The starting design was an 80-residue minibinder against a carrier domain-containing protein from Campylobacter sputorum.

Target sequence: MDKKIADIVINCLDETVQNYTDLTLKADENTIIFGENGALDSLALVALISEIESEISNKFNKDIILASEKAMSMKNSPFLNVKSLSKFIYEEMNESNGN

Starting design: PPRFIRTMEVERLPDRINVTFRIDVDAEEVTEEEERELRERMRSIIFLLREYQRRQGIPVRVTFIVRVAGKEYEYVVDLN

A model of the two together, with the target as the first chain:
């Protein structure tokens, strides 16, 4: 599960970088996504979030929301890097597994 | 099938940027909880795109097209 989530984030990030930036990079767990040294501006971040939500829905049949007030209000941003975003996605998926 | 399936399209014009989201709600009706979550999602997207608009210095028009039970609803937000 955790490795599958990280792979989805990495693949989506590589595609987003290709489509929304002039950067040449190959993402890994430590790649900085958003913020001072991030690969993406806020438009590209929305695109990344949208793609990841779609991929999670398709592959796991789970509807999670990453563009949320919870995510925006966190002291340590989940959008900082691949590792933090993957962890946040995993946690959201477990919450949506239901009660 | 997934509850929310969406696309995001960006159109870059000389004088503005248009961003269109298509959101499909796979339900016969939207519950109060689903409506609240959808509003929160749209609000969060607008927050990020407002930061984008401020950095670009040109208008951004955001359109949300929500499809529920075969009907479409359109919400437009202009960021200037």
């Amino acid at each position: 599960m955790d490795k599958k989530i990280a792979d989805i984030v990495i693949n989506c990030l590589d595609e987003t970088v290709q489509n929304y930036t002039d950067l040449t990079l190959k993402a890994d767990e430590n790649t900085i996504i958003f913020g001072e040294n991030g690969a993406l501006d806020s438009l590209a971040l929305v695109a990344l979030i949208s793609e990841i939500e779609s991929e999670i829905s398709n592959k796991f049949n789970k509807d999670i929301i990453l563009a949320s007030e919870k995510a925006m209000s966190m002291k340590n941003s989940p959008f900082l890097n691949v590792k933090s975003l993957s962890k946040f996605i995993y946690e959201e998926m477990n919450e949506s597994n239901g009660n | 099938p997934p509850r929310f399936i969406r696309t995001m399209e960006v159109e870059r014009l000389p004088d503005r940027i248009n961003v269109t989201f298509r959101i499909d709600v796979d339900a016969e009706e939207v519950t109060e909880e689903e409506e609240r979550e959808l509003r929160e999602r749209m609000r969060s997207i607008i927050f990020l795109l407002r930061e984008y608009q401020r950095r670009q210095g040109i208008p951004v028009r955001v359109t949300f097209i929500v499809r529920v039970a075969g009907k479409e609803y359109e919400y437009v937000v202009d960021l200037n």

The binder sat with its first helix and the adjoining strands against the target. Its Met8, Val10, Phe21, Ile45, Leu48, Leu49 and Tyr52 covered a hydrophobic patch around target Leu43 and Val46, while its Arg41 and Arg43 formed salt bridges with target Glu53 and Glu69, respectively. Nothing was assayed; all structures and effects on binding were model predictions.

## Design 1: Asp78Glu

The binder received Asp78Glu, at a fourth-strand position with no lasting target contact. The predicted outcome for binding was essentially no change. Glutamate made no contact either, and the starting design remained the incumbent, the best so far.

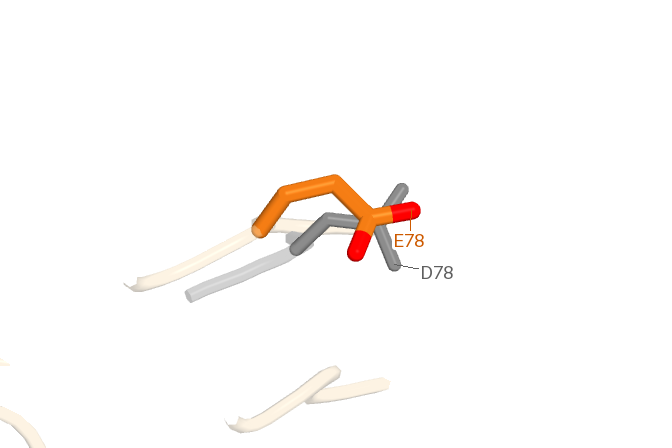
Asp78Glu, with the old side chain gray and the new one orange; target residues, blue in close-ups, are too distant to appear here. Dashes in these pictures mark polar contacts in a single prediction; the discussion ignores those that don't recur across predictions.

## Design 2: Glu40Tyr/Arg41Trp/Leu48Val

On the binder's helix, Glu40 hydrogen-bonded to the backbone of target Glu69, Arg41 paired with target Glu53, and Leu48 rested on target Leu45, Val46 and Met72. As a result of Glu40Tyr/Arg41Trp/Leu48Val, predicted affinity decreased. Tyrosine kept the backbone bond, tryptophan traded the salt bridge for a hydrogen bond, and valine touched target Ser42 instead of Leu45. Lost charge pairing or thinner packing may have mattered, but no single mutation could be blamed.

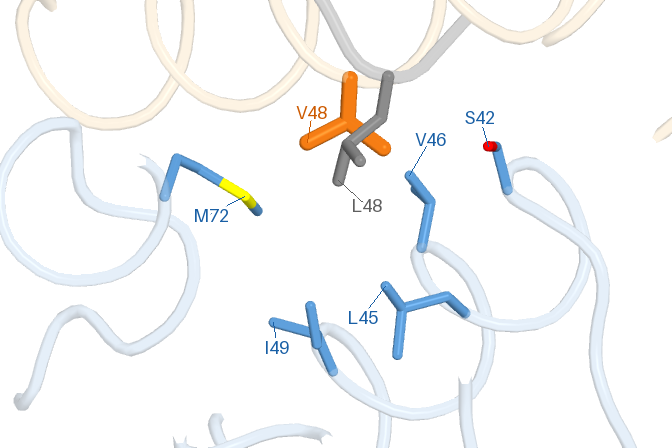
Leu48Val beside target Ser42, Leu45, Val46 and Met72.

## Design 3: Leu49Tyr

Binder Leu49, in the helix, lay against target Leu43 and Val46. Given Leu49Tyr, the variant was expected to fall far short of the incumbent in binding. No reliable bound arrangement emerged. Perhaps a bulky ring with a polar hydroxyl did not fit this hydrophobic surface.

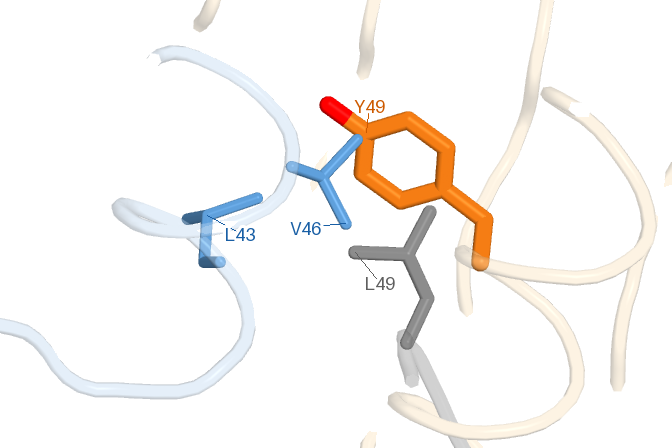
Leu49Tyr with target Leu43 and Val46.

## Design 4: Leu48Asn

Leu48Asn replaced the helical leucine that met target Leu45, Val46 and Met72. The computed outcome for binding was a steep decline. The binder could not be placed with confidence, plausibly because an amide gives up water to enter such a site and finds no polar partner.

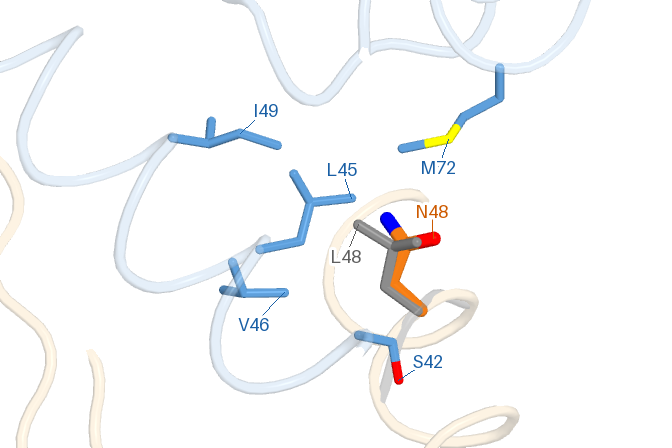
Leu48Asn, overlaid on the earlier design's pose, near target Leu45, Val46 and Met72.

## Design 5: Arg12Tyr

Arg12, on the binder's first strand, only grazed target Tyr20 and Leu43. After Arg12Tyr, modelled affinity held about level. Tyrosine brushed the same residues, suggesting a peripheral position, and the incumbent stayed.

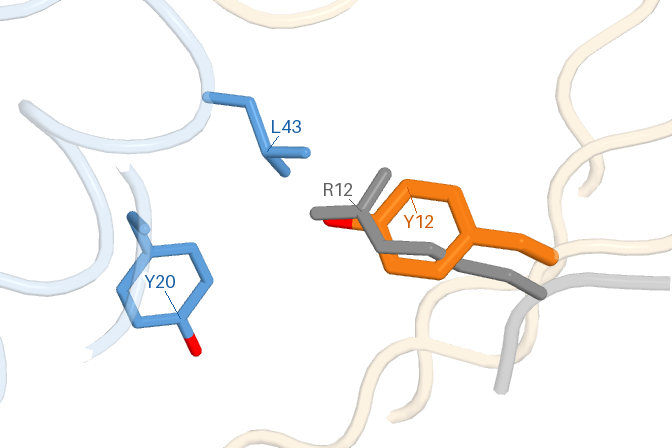
Arg12Tyr near target Tyr20 and Leu43.

## Design 6: Arg3Val

Arg3, in the binder's opening loop, had no persistent target partner. With Arg3Val, the variant was expected to bind less well than the incumbent. Valine had no partner either. Binder Pro2 reached target Asp63, but binder Ser44 lost its bond to the target Glu69 backbone and binder Leu49 left target Val46. This hinted at a shifted pose, though local contacts offered no explanation.

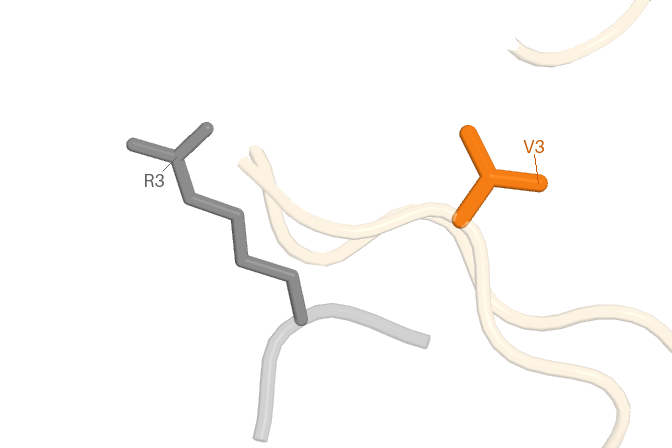
Arg3Val, with the old binder overlaid on the new pose and no target residue near enough to draw.

## Design 7: Ser44Val

Ser44Val changed a helical serine that touched target Ala67 and Ser68 and hydrogen-bonded to the target backbone at Ala67 and Glu69. The predicted outcome for binding was an improvement, and this design became the incumbent. Valine gave up those bonds but nestled against target Ala67, Ser68, Glu69 and Met72. Interface hydrogen bonds often merely replace bonds to water, so compact nonpolar packing was probably worth more.

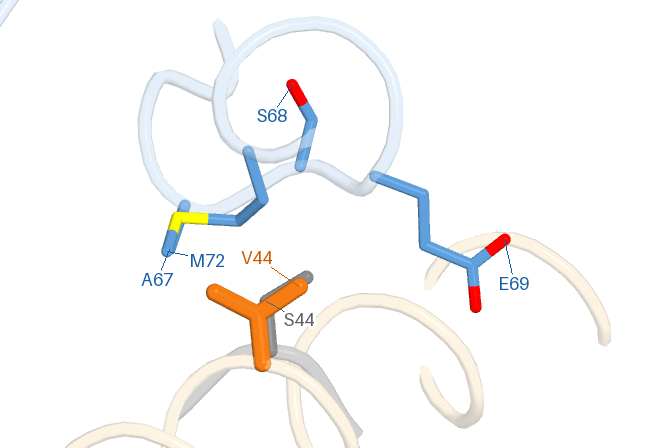
Ser44Val among target Ala67, Ser68, Glu69 and Met72.

## Design 8: Glu33Arg

Binder Glu33, early in the helix, made no sustained contact with the target. As a result of Glu33Arg, predicted affinity increased, and the mutation was carried forward with Ser44Val. Arginine also stayed clear, but binder Arg6 gained salt bridges to target Glu53 and Asp63, and binder Pro2 met target Ser57. The charge reversal may have suited the acidic target from a distance; no direct contact explained the gain.

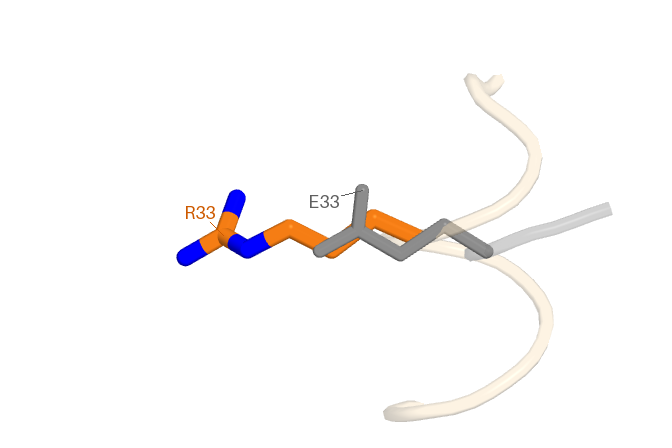
Glu33Arg, with no target residue close enough to show.

## Design 9: Arg6Lys

Binder Arg6, on the first strand, paired with target Glu53 and Asp63 and hydrogen-bonded to the backbone of target Ile64. Given Arg6Lys, the variant was expected to fall short of the incumbent in binding. Lysine held none of these contacts. Charge alone seemed insufficient without arginine's reach and its broad array of hydrogen-bond donors.

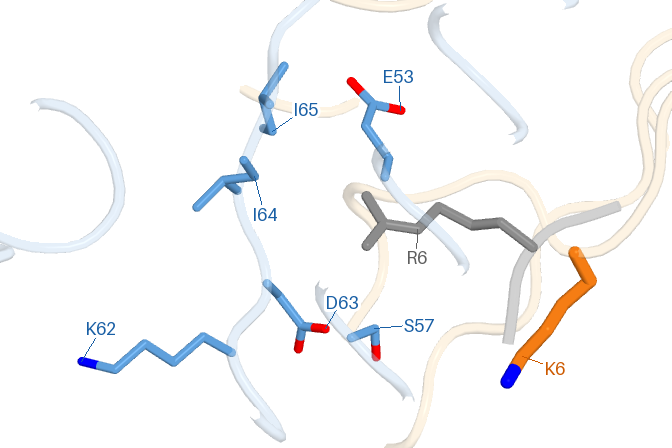
Arg6Lys with target Glu53, Ser57, Asp63 and Ile64.

## Design 10: Asn18Asp

Asn18Asp altered a second-strand binder residue that did not engage the target. The computed outcome for binding was no appreciable change. Aspartate likewise stayed out of the interface, and the mutation was not kept.

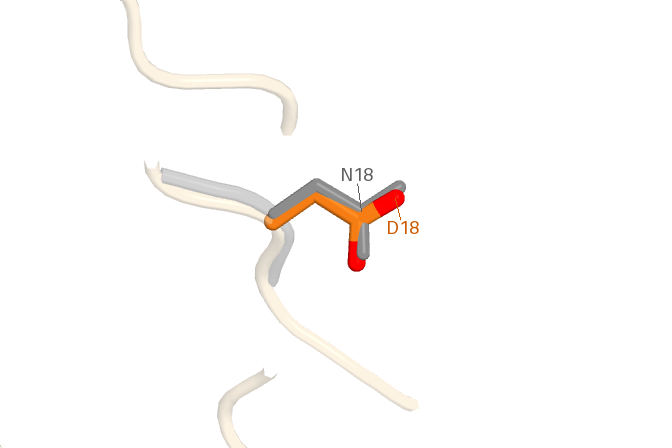
Asn18Asp, with no target residue within drawing range.

## Design 11: Arg6His/Arg41Met/Val44Ser

Binder Arg6 paired with target Glu53 and Asp63, binder Arg41 shared that glutamate, and binder Val44 covered target Ala67 to Glu69 and Met72. With Arg6His/Arg41Met/Val44Ser, modelled affinity decreased. Histidine hydrogen-bonded to target Glu53, methionine touched only target Ile65, and serine recovered its backbone bonds. Both the missing salt bridges and the reversal of Ser44Val could have contributed.

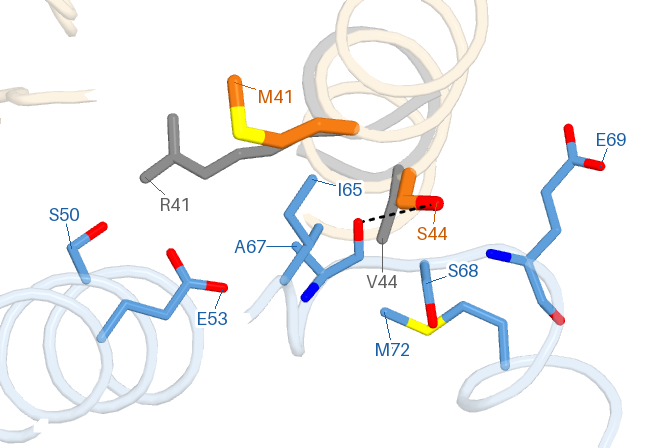
Val44Ser and Arg41Met near target Glu53, Ile65, Ala67, Glu69 and Met72.

## Design 12: Met8Asp

From the first strand, binder Met8 lay across target Val46, Ala47 and Ser50. Given Met8Asp, binding was expected to be far weaker than the incumbent's. Aspartate found no stable contact, and binder Arg6 lost its salt bridge to target Asp63. A short, charged side chain was presumably unable to cover this largely nonpolar surface.

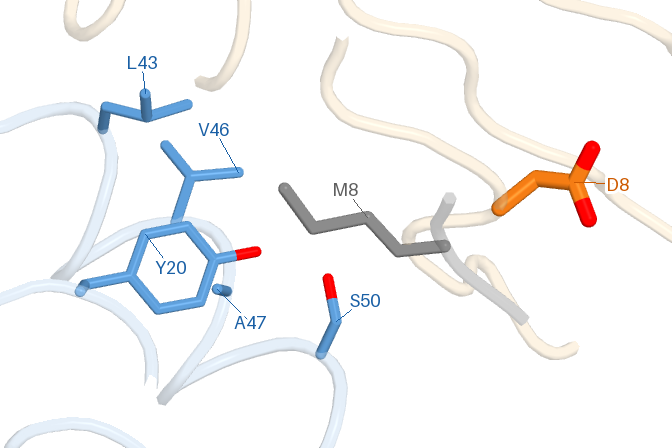
Met8Asp beside target Val46, Ala47 and Ser50.

## Design 13: Val44Arg

Val44Arg replaced the helical valine seated on target Ala67, Ser68, Glu69 and Met72. The predicted outcome for binding was a large decline. Arginine kept those neighbours and paired with target Glu69, but binder Arg43 lost its own bridge to that residue and binder Phe47 left target Met72. The long side chain probably crowded a site suited to a compact one.

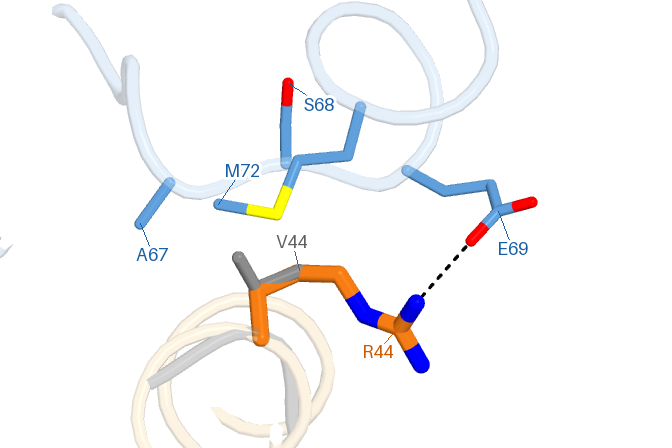
Val44Arg with target Ala67, Ser68, Glu69 and Met72.

## Design 14: Glu40Tyr

In the helix, binder Glu40 touched target Ser68 and Glu69, bonding to the latter's backbone despite their like charges. As a result of Glu40Tyr alone, computed affinity dropped sharply. Tyrosine merely leaned on target Glu69, and binder Arg6 lost its salt bridges. The ring may have disturbed the binder's seating. In design 2, tyrosine had kept the backbone bond, so its effect seemed to depend on context.

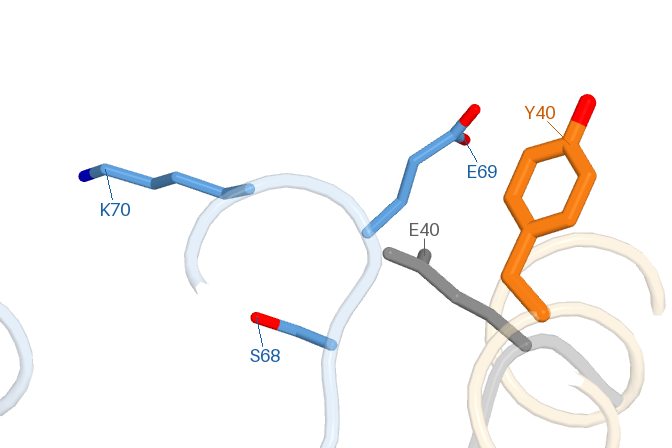
Glu40Tyr near target Ser68, Glu69 and Lys70.

## Design 15: Leu48Tyr

In the incumbent's helix, Leu48 contacted target Ser42, Leu45, Val46 and Met72. Given Leu48Tyr, the variant was expected to trail the incumbent in binding. Tyrosine reached target Phe34 but left Met72. Other binder residues closed on target Leu43, while binder Arg6 lost its salt bridges, suggesting that the larger ring tilted the binder toward one end of the site.

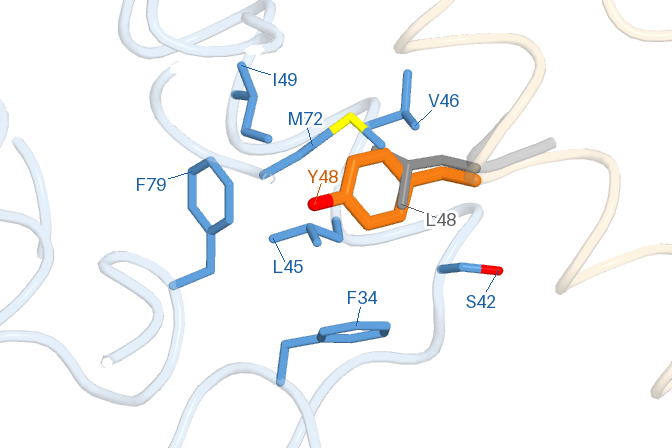
Leu48Tyr among target Phe34, Ser42, Leu45, Val46 and Met72.

## Design 16: Phe4Leu/Ile5Thr/Phe47Arg

The binder received Phe4Leu/Ile5Thr/Phe47Arg. On its first strand, Phe4 had touched target Asp63 and Ile5 had no regular partner, while its helical Phe47 had met target Met72. The predicted outcome for binding was an improvement, making this the incumbent. Leucine stayed against target Asp63 and added a hydrogen bond through its own backbone, threonine remained free, and arginine took over the bridge to target Glu69 from binder Arg43. Binder Glu40 also no longer held its charge close to target Glu69. Better strand seating or reduced repulsion may have helped, but the mutations were not tested singly.

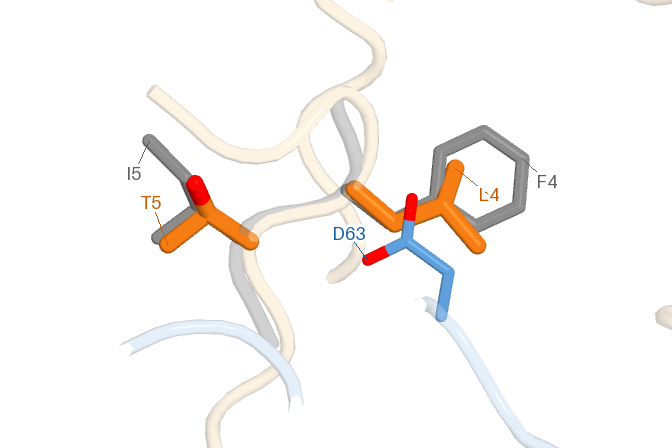
Phe4Leu and Ile5Thr beside target Asp63.

## Design 17: Arg47Glu

Binder Arg47, in the helix, formed a salt bridge with target Glu69. After Arg47Glu, predicted affinity roughly held, and the incumbent stayed. Glutamate made no lasting contact, which implied that the bridge was dispensable and unlikely to explain the previous gain.

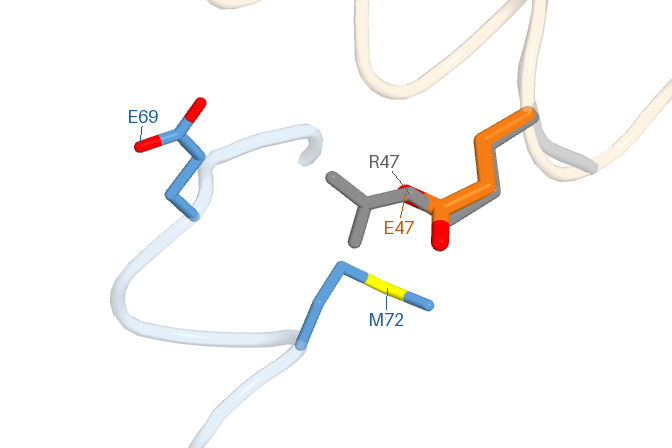
Arg47Glu near target Glu69 and Met72.

## The best design and its lessons

Design 16, carrying Phe4Leu/Ile5Thr/Glu33Arg/Ser44Val/Phe47Arg, was the best overall. It was predicted to bind far better than the start, with a confidently modelled interface.

Final design: PPRLTRTMEVERLPDRINVTFRIDVDAEEVTEREERELRERMRVIIRLLREYQRRQGIPVRVTFIVRVAGKEYEYVVDLN

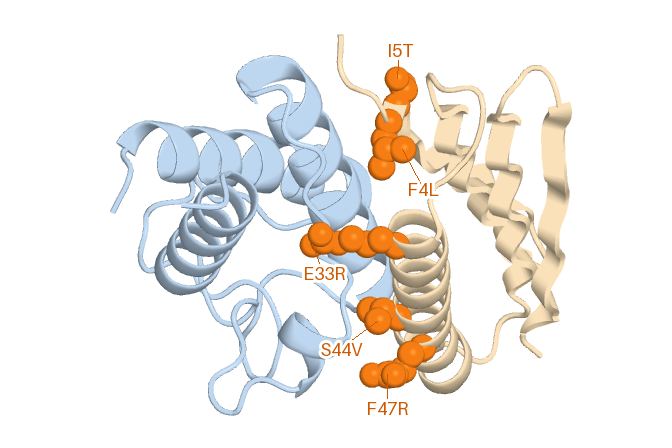
The final complex, with the target pale blue, the binder pale orange and side chains that differ from the start as orange spheres.

The predictions favored a hydrophobic centre, with binder Met8, Leu48 and Leu49 covering the target surface around Leu43, Val46 and Met72, and a compact nonpolar Val44 against the target's Ala67 to Glu69 stretch. Binder Phe21, Ile45 and Tyr52 completed the patch but were never varied. At the rim, they favored arginine at binder position 6, facing target Glu53, and glutamate at 40, beside the target Glu69 backbone. Binder Arg41 also paired with target Glu53, though it was only mutated in combination. Arginine was preferred to glutamate at binder position 33, whereas 12, 18, 47 and 78 appeared tolerant. The changes to avoid in the binder, by these predictions, were aspartate at 8, asparagine at 48, tyrosine at 40, 48 or 49, arginine at 44, lysine at 6 and valine at 3.